Antibody recognition of a pentapeptide repeat-containing protein

The target was a pentapeptide repeat-containing protein from Streptophytina, possibly a single domain of it, and the binder was an antibody Fv. All structures and binding effects described here, however plausible, were computed rather than measured.

Target sequence: MSGANFDNADLTEVVMSKAYAVGASFRGADFTNSVLDRVLFNEADLTGASFRNAVLSASTFNDANLTDTIFEDALIGYVDVQKLCRNTTLGEFTRLELGCK

Starting design: VH: EVQLVESGGGLVQPGGSLRLSCVASGLTSSSGLYSWVRQAPGKGLEWVSAIDLSTGSTYYSDSVKGRFTISRDSSMNTLYLQMDSLRVEDTAVYFCARQVRRRYLDYIRFTNILPYWGQGTLVTVSS VL: QSVVTQPPSVSAAPGQKVTISCSGGSFGFDYNTVSWYQQLPGTAPKLLIYDNDQRLSGIPDRFSGSKSGTSATLDITGLQTGDEADYYCGTRGDSGVSVVFGGGTKLTVL

The predicted pose of the binder on its target:
Amino acid sequence: MSGANFDNADLTEVVMSKAYAVGASFRGADFTNSVLDRVLFNEADLTGASFRNAVLSASTFNDANLTDTIFEDALIGYVDVQKLCRNTTLGEFTRLELGCK
Amino acid sequence: EVQLVESGGGLVQPGGSLRLSCVASGLTSSSGLYSWVRQAPGKGLEWVSAIDLSTGSTYYSDSVKGRFTISRDSSMNTLYLQMDSLRVEDTAVYFCARQVRRRYLDYIRFTNILPYWGQGTLVTVSS
Amino acid sequence: QSVVTQPPSVSAAPGQKVTISCSGGSFGFDYNTVSWYQQLPGTAPKLLIYDNDQRLSGIPDRFSGSKSGTSATLDITGLQTGDEADYYCGTRGDSGVSVVFGGGTKLTVL
Repeated sequence: MSGANFDNADLTEVVMSKAYAVGASFRGADFTNSVLDRVLFNEADLTGASFRNAVLSASTFNDANLTDTIFEDALIGYVDVQKLCRNTTLGEFTRLELGCK
Repeated sequence: EVQLVESGGGLVQPGGSLRLSCVASGLTSSSGLYSWVRQAPGKGLEWVSAIDLSTGSTYYSDSVKGRFTISRDSSMNTLYLQMDSLRVEDTAVYFCARQVRRRYLDYIRFTNILPYWGQGTLVTVSS
Repeated sequence: QSVVTQPPSVSAAPGQKVTISCSGGSFGFDYNTVSWYQQLPGTAPKLLIYDNDQRLSGIPDRFSGSKSGTSATLDITGLQTGDEADYYCGTRGDSGVSVVFGGGTKLTVL
């Protein structure tokens, strides 16, 4: 799925463990209640995407666009959250939502 | 940033009804958890009710359960608090707030916070 | 239902430091993060500190929070007359969705 376009896709409840999503577009995509452990979202465009209540253990977001991305109730490991918090596209509300230090 | 504007407060007799409105705007205003928090004159803050705009789930404190109903309009940018069977003890400023809940997969830590608040609307229940 | 306790008032002179405590007294309090809210007279509460010790953007570093065991504190240094307000701690309520607030602490700057 590398480089693919999933803008505004309904990906609710999807199971995508270990998916290779590097550089893909997910603008406004809805991942609510999804299982996304060990997914590579590096360099992906996740602008306005929702990970509400998604499982994101060991997933990476290096250089992803996380502008307006929703993480409310997402299940992420504490250390993984702090790695995610290095992303400069995170807004203040999203940083609060994630619990960035 | 989310902006919240309450309206609908006023004077009402005990046993009466009143509907409060809260218009939410700004980034991420169409999803997530929103709450009503009230403050009786000279008293502290009391969480009253919440609605999850994504799922439609509603929540109430024991002090208002069965008398108050939180809801949203079809546009999902306005939420309401229908207050029935009002009592003098319901006299308060009512605030609308954006609420955030958080937990971690591998670390036991739970968070409930209210990062954005409206200005409040006064409800007076008096004969 | 769990009670969160704050002192009813604190005071100090301009330039001084105050500490406001917040005590949960229950097992669950240790697992719940504490937030702090400032309410200036006639205004809505404003979030200052979340996750025990994280300042919201724009909040001066003379406001700091900490939490240990069943107790949390808000420290305010370099007090200014504009800091006179009511201060509330808040944490997760028993129902999981609710927020329980402390009773509030009135800060007076002499």

Residues are numbered sequentially along each chain, not by an antibody convention. The starting design lay with its long heavy-chain CDR-H3 loop across the target's L75 to V81 stretch and the helix bearing F93, L96, E97 and L98, combining nonpolar contacts with hydrogen bonds to the target backbone. Around this patch, heavy-chain D52, R98 and R101 formed salt bridges with target R52, E72 and D73, respectively, while the light chain reached target E92, L96 and K101. Each round mutated the incumbent, the best design up to that point, and was compared with it.

1. The heavy chain received R to V at position 101, L to I at 105 and Y to F at 107. R101 had paired with target D73, L105 had contacted target S57, L75 and I76, and Y107 had rested on target Y78. The bottom line was improved predicted binding, and the variant became the incumbent. V101 and F107 only grazed their partners, while I105 still contacted L75 and I76. Contacts thinned overall, so they did not explain the gain, and no single mutation could be credited.

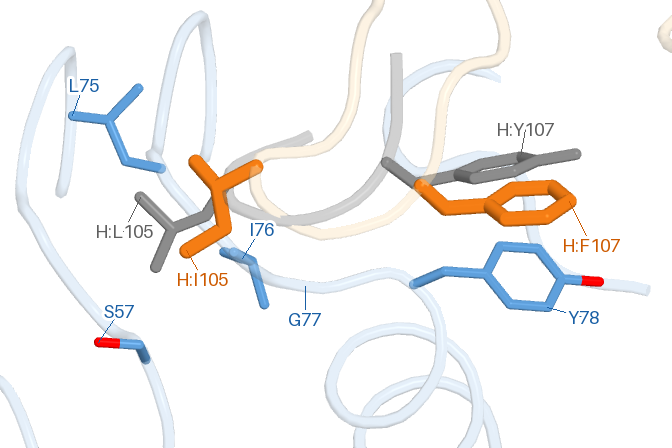
Heavy-chain L to I at 105 and Y to F at 107 near target S57 and L75 to Y78, with old side chains gray, new ones orange and target residues blue. Each close-up shows one of several predicted models, with close polar atoms joined by dashes; the text counts only contacts that most of the models share.

2. The mutation was Y to V at heavy-chain position 104, where tyrosine had lain against target Y78 and V81 and hydrogen-bonded to the backbone of target L98. The predicted verdict was strongly unfavorable, and the incumbent stayed. No reliable pose emerged. Valine is short and lacks a hydroxyl, so it probably could not span the two parts of the site.

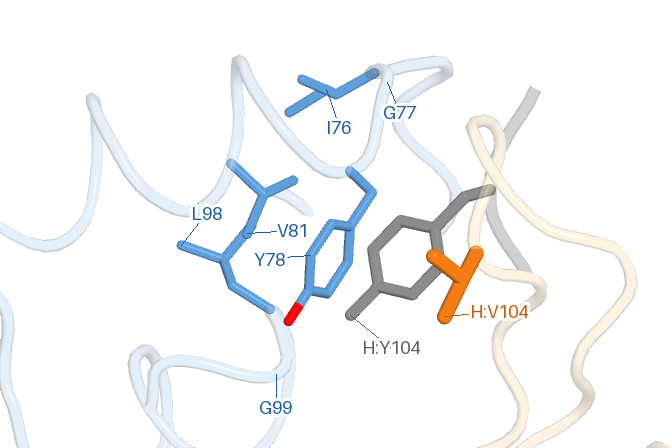
Heavy-chain Y to V at 104, laid onto the earlier pose, near target Y78, V81 and L98.

3. The heavy chain took V to K at position 100, D to L at 106 and Y to L at 116. V100 had nestled among target F93, L96 and E97, D106 had touched target G77 and bonded to the Y78 backbone, and Y116 had met target F93. The variant was classed as sharply affinity-reducing in the prediction and was dropped. It could not be placed with confidence. A charge in the largely nonpolar patch was one plausible cause, although any of the three mutations could have contributed.

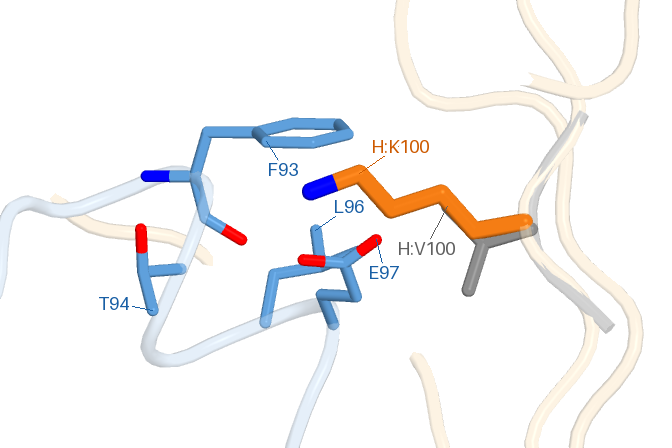
Heavy-chain V to K at 100, laid onto the earlier pose, near target F93, L96 and E97.

4. Next came R to K at heavy-chain position 103, which had no lasting target contact in the incumbent. The exchange did essentially nothing to predicted binding and was not retained. Lysine also stayed clear of the target, as might be expected for a swap that preserved charge outside the contact surface.

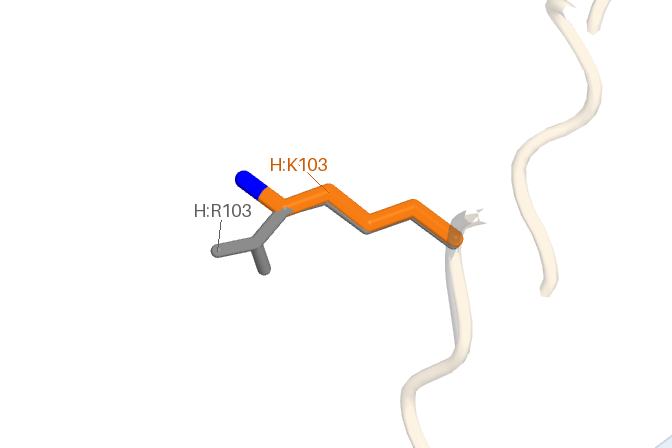
Heavy-chain R to K at 103, with no target residue near enough to draw.

5. The mutation was F to P at heavy-chain position 107, where phenylalanine had just brushed target Y78. This binder was predicted to stick far worse than the incumbent and was discarded. P107 and heavy-chain R109 both contacted Y78, but heavy-chain I105 lost target I76, and heavy-chain D106 lost target G77 and its bond to the Y78 backbone. Proline restricts the backbone of the preceding residue as well as its own, and probably pulled this segment out of register.

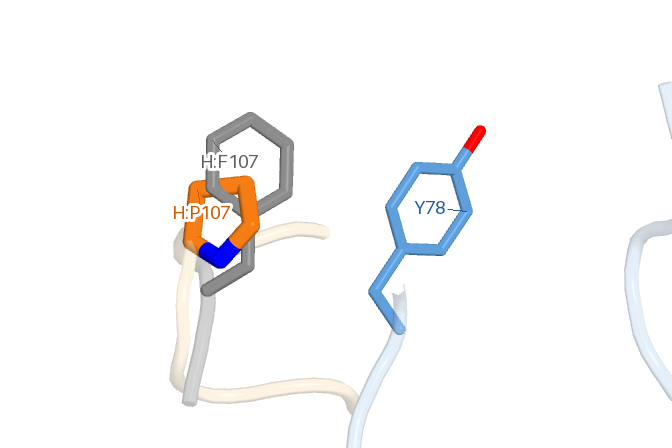
Heavy-chain F to P at 107 beside target Y78.

6. The heavy chain received S to K at position 54, V to Y at 100 and Y to H at 116. S54 had touched target R52, V100 had sat among target F93, L96 and E97, and Y116 had leaned on F93. Predicted binding was much lower, leaving the incumbent in place. No dependable pose was found. Repulsion between lysine and target R52, or crowding by the large ring at 100, might have been responsible, but the effects were not separated.

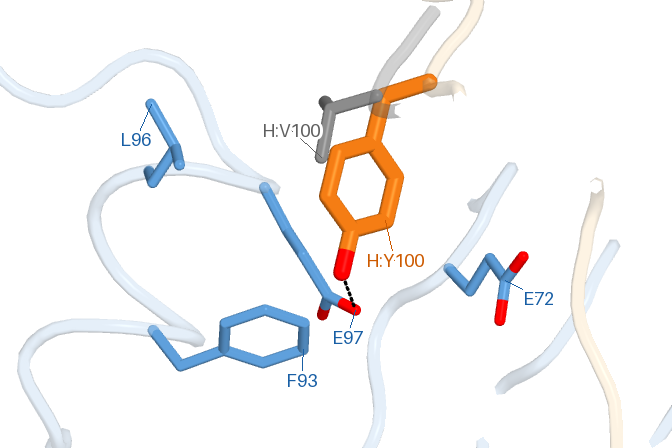
Heavy-chain V to Y at 100 near target E72, F93, L96 and E97.

7. This round combined V to I at heavy-chain position 100, I to P at heavy-chain 108 and S to K at light-chain 57. V100 had contacted target F93, L96 and E97, I108 had no regular partner, and S57 had hydrogen-bonded to target E92. The net result was improved predicted binding, and all three were carried forward. I100 kept the same partners, P108 stayed off the target, K57 formed a salt bridge with E92, and light-chain L56 gained contact with target L96. Fuller nonpolar packing, the new charge pair or a stiffer loop could each have helped.

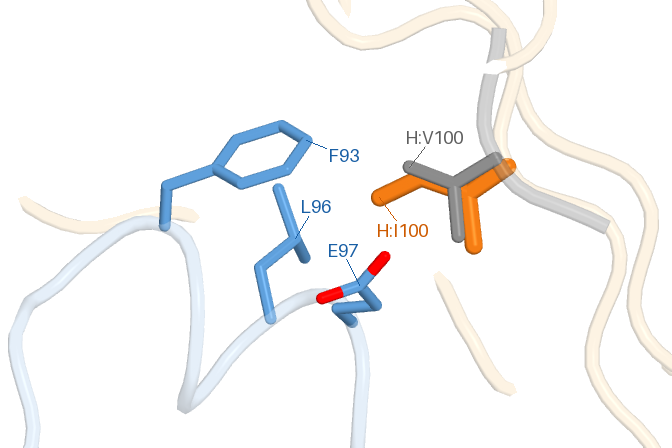
Heavy-chain V to I at 100 near target F93, L96 and E97.

8. The mutation was Y to F at heavy-chain position 116, whose ring had rested against target F93. The predicted verdict was neutral, and tyrosine was kept. Phenylalanine made the same contact, suggesting that the hydroxyl contributed little.

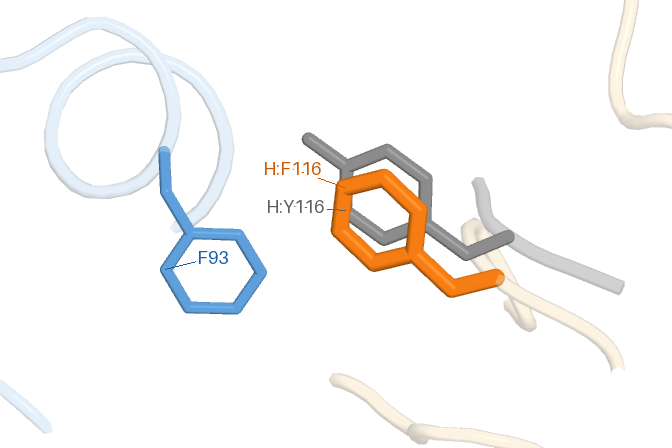
Heavy-chain Y to F at 116 beside target F93.

9. The heavy chain took D to G at position 106, where aspartate had touched target G77 and bonded to the backbone of target Y78. The mutant was classed as affinity-reducing in the model and was set aside. Glycine held neither contact, although light-chain K57 gained packing against target E92. The missing side chain and added flexibility probably loosened this part of the loop.

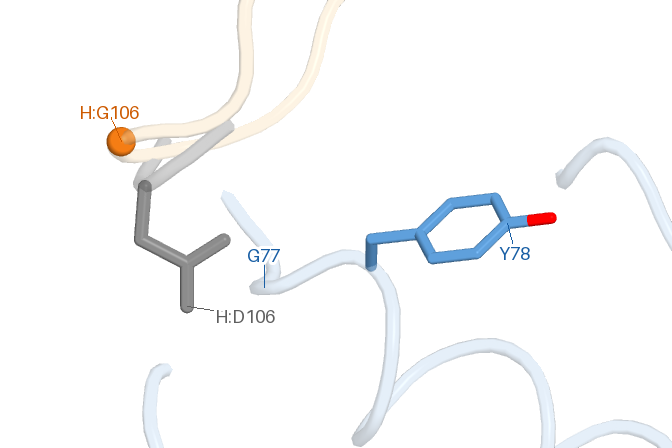
Heavy-chain D to G at 106 near target G77 and Y78.

10. The mutation was F to D at light-chain position 29, a CDR-L1 residue with no persistent target contact. It reduced predicted binding relative to the incumbent and was not adopted. Aspartate did not engage the target either, so the contacts left the decline unexplained.

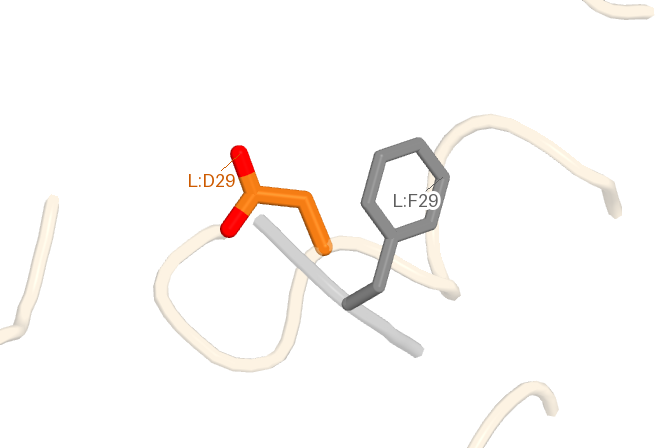
Light-chain F to D at 29, with the old binder laid onto the new pose and no target residue near enough to draw.

11. Next was R to Y at heavy-chain position 102. Arginine had bonded to the backbone of target L96 and E97 and lain against target L98 and G99. This binder was expected to hold the target far less well, and the incumbent stood. Tyrosine retained only the G99 contact, while heavy-chain Y104 gained a bond to the G99 backbone. Arginine offers several hydrogen-bond donors and a positive charge, which likely suited the exposed carbonyls at the end of the target helix.

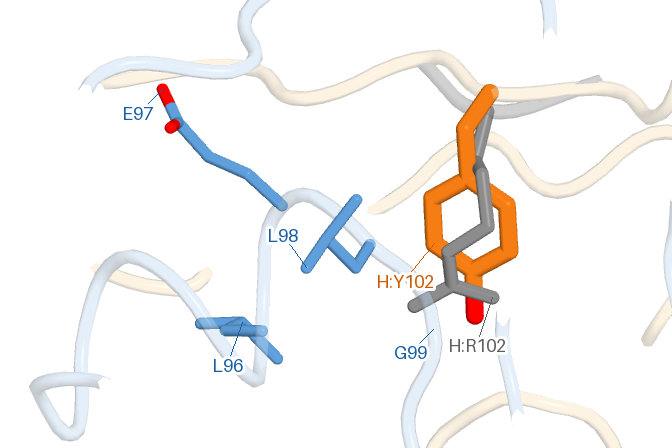
Heavy-chain R to Y at 102 near target L96 to G99.

12. The heavy chain received D to S at position 52, Y to I at 104 and I to L at 113. In the incumbent, D52 sat near the like charges of target E72 and D73, Y104 linked target Y78 and V81 to the L98 backbone, and I113 touched target L96. Predicted binding was lower, and the variant was dropped. S52 and L113 had no stable partners, and I104 reached only Y78. Heavy-chain I105 lost target I76 and heavy-chain Y116 lost target F93. New CDR-H1 contacts apparently did not compensate, though the cost could not be assigned to one mutation.

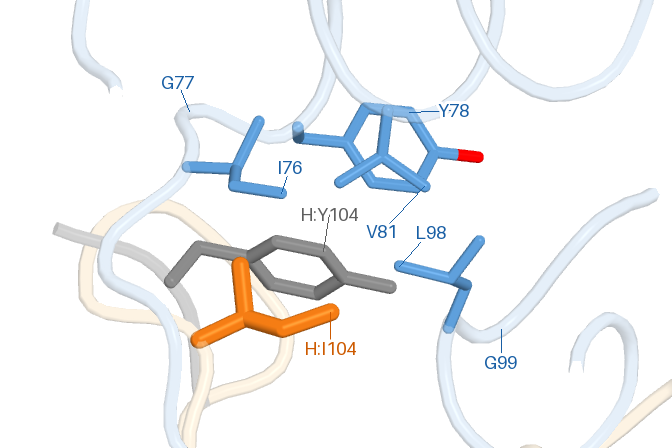
Heavy-chain Y to I at 104 near target Y78, V81 and L98.

13. The heavy-chain mutations were S to K at position 31, R to Q at 102 and Y to S at 116. S31 had bonded to target R52, R102 to the target L96 and E97 backbone, and Y116 had contacted target F93. The bottom line was poorer predicted binding, so none was kept. K31 touched target I70, Q102 kept the L96 bond and G99 contact but lost E97 and L98, and S116 lost F93. These losses may have outweighed new salt bridges from heavy-chain R98 to target E97 and light-chain D51 to target K101.

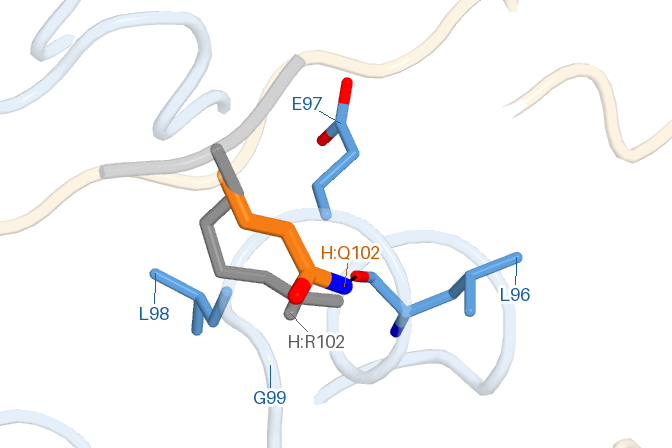
Heavy-chain R to Q at 102 near target L96 to G99.

14. The mutation was D to K at heavy-chain position 52, where aspartate lay close to target E72 and D73. The predicted verdict was favorable, and the variant became the incumbent. K52 formed a salt bridge with D73, while heavy-chain S54 lost a hydrogen bond to target R52. Turning repulsion into attraction was the likely reason. The aspartate had originally paired with target R52, a reminder that a residue's surroundings can shift as a design changes.

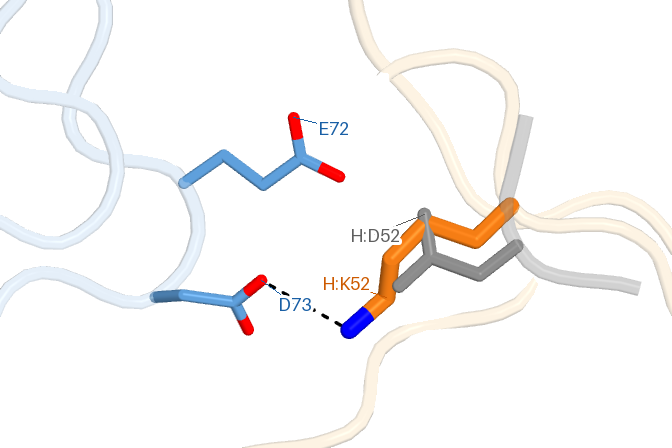
Heavy-chain D to K at 52 near target E72 and D73.

15. The heavy chain took R to Y at position 98, Y to V at 104 and F to Y at 107. R98 had contacted target F93, Y104 had engaged target Y78, V81 and L98, and F107 now rested on Y78. The variant was classed as strongly affinity-reducing in the prediction and was discarded. The new tyrosines kept their predecessors' partners, but V104 reached only Y78. Heavy-chain I100 lost F93 and heavy-chain I105 lost its backbone bond to target I76, while CDR-H1 gained contacts. Given round 2, valine was the leading suspect.

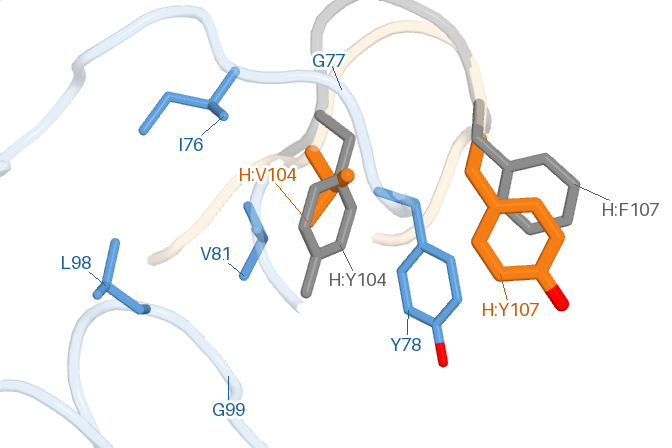
Heavy-chain Y to V at 104 and F to Y at 107 near target Y78, V81 and L98.

16. The mutation was Y to L at heavy-chain position 104, where tyrosine still joined target Y78 and V81 to the L98 backbone. It reduced predicted binding, and the incumbent remained. Leucine found no consistent partner, heavy-chain I105 lost its backbone bond to target I76, and heavy-chain R109 left Y78, although CDR-H1 again gained contacts. As with valine and isoleucine, a nonpolar side chain alone seemed unable to replace tyrosine's reach and hydroxyl.

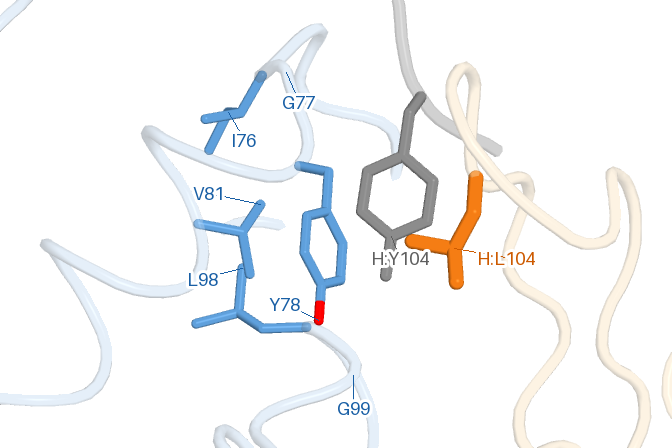
Heavy-chain Y to L at 104 near target Y78, V81 and L98.

The best design overall came from round 14. It had a confidently modelled interface and was predicted to bind far better than the start, carrying heavy-chain K52, I100, V101, I105, F107 and P108 with light-chain K57.

Final design: VH: EVQLVESGGGLVQPGGSLRLSCVASGLTSSSGLYSWVRQAPGKGLEWVSAIKLSTGSTYYSDSVKGRFTISRDSSMNTLYLQMDSLRVEDTAVYFCARQIVRRYIDFPRFTNILPYWGQGTLVTVSS VL: QSVVTQPPSVSAAPGQKVTISCSGGSFGFDYNTVSWYQQLPGTAPKLLIYDNDQRLKGIPDRFSGSKSGTSATLDITGLQTGDEADYYCGTRGDSGVSVVFGGGTKLTVL

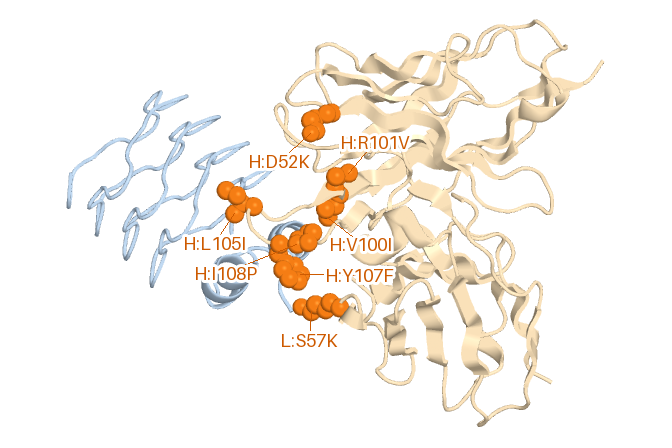
The final complex, with the target pale blue, the binder pale orange and side chains that differ from the start as orange spheres.

The predictions favored a CDR-H3 that gripped the target backbone through heavy-chain R102, Y104 and D106, each of which was costly to replace alone. Heavy-chain I105 and F107 lined target L75 to Y78. Target F93 and L96 were well served by a medium-sized aliphatic residue at heavy-chain 100 and an aromatic ring at 116, either tyrosine or phenylalanine. At the acidic rim, lysine was favored at heavy-chain 52, opposite target D73. Light-chain K57 paired similarly with target E92, though it was never tested alone.

The predictions argued against aliphatic residues at heavy-chain 104, tyrosine at 102, glycine at 106, proline at 107 and aspartate at light-chain 29. On weaker evidence from combined mutations, they also disfavored lysine or tyrosine at heavy-chain 100, glutamine at 102, and leucine, histidine or serine at 116. New contacts elsewhere did not rescue variants that gave up the loop's hydrogen bonds to the target backbone at L96 to L98 or Y78.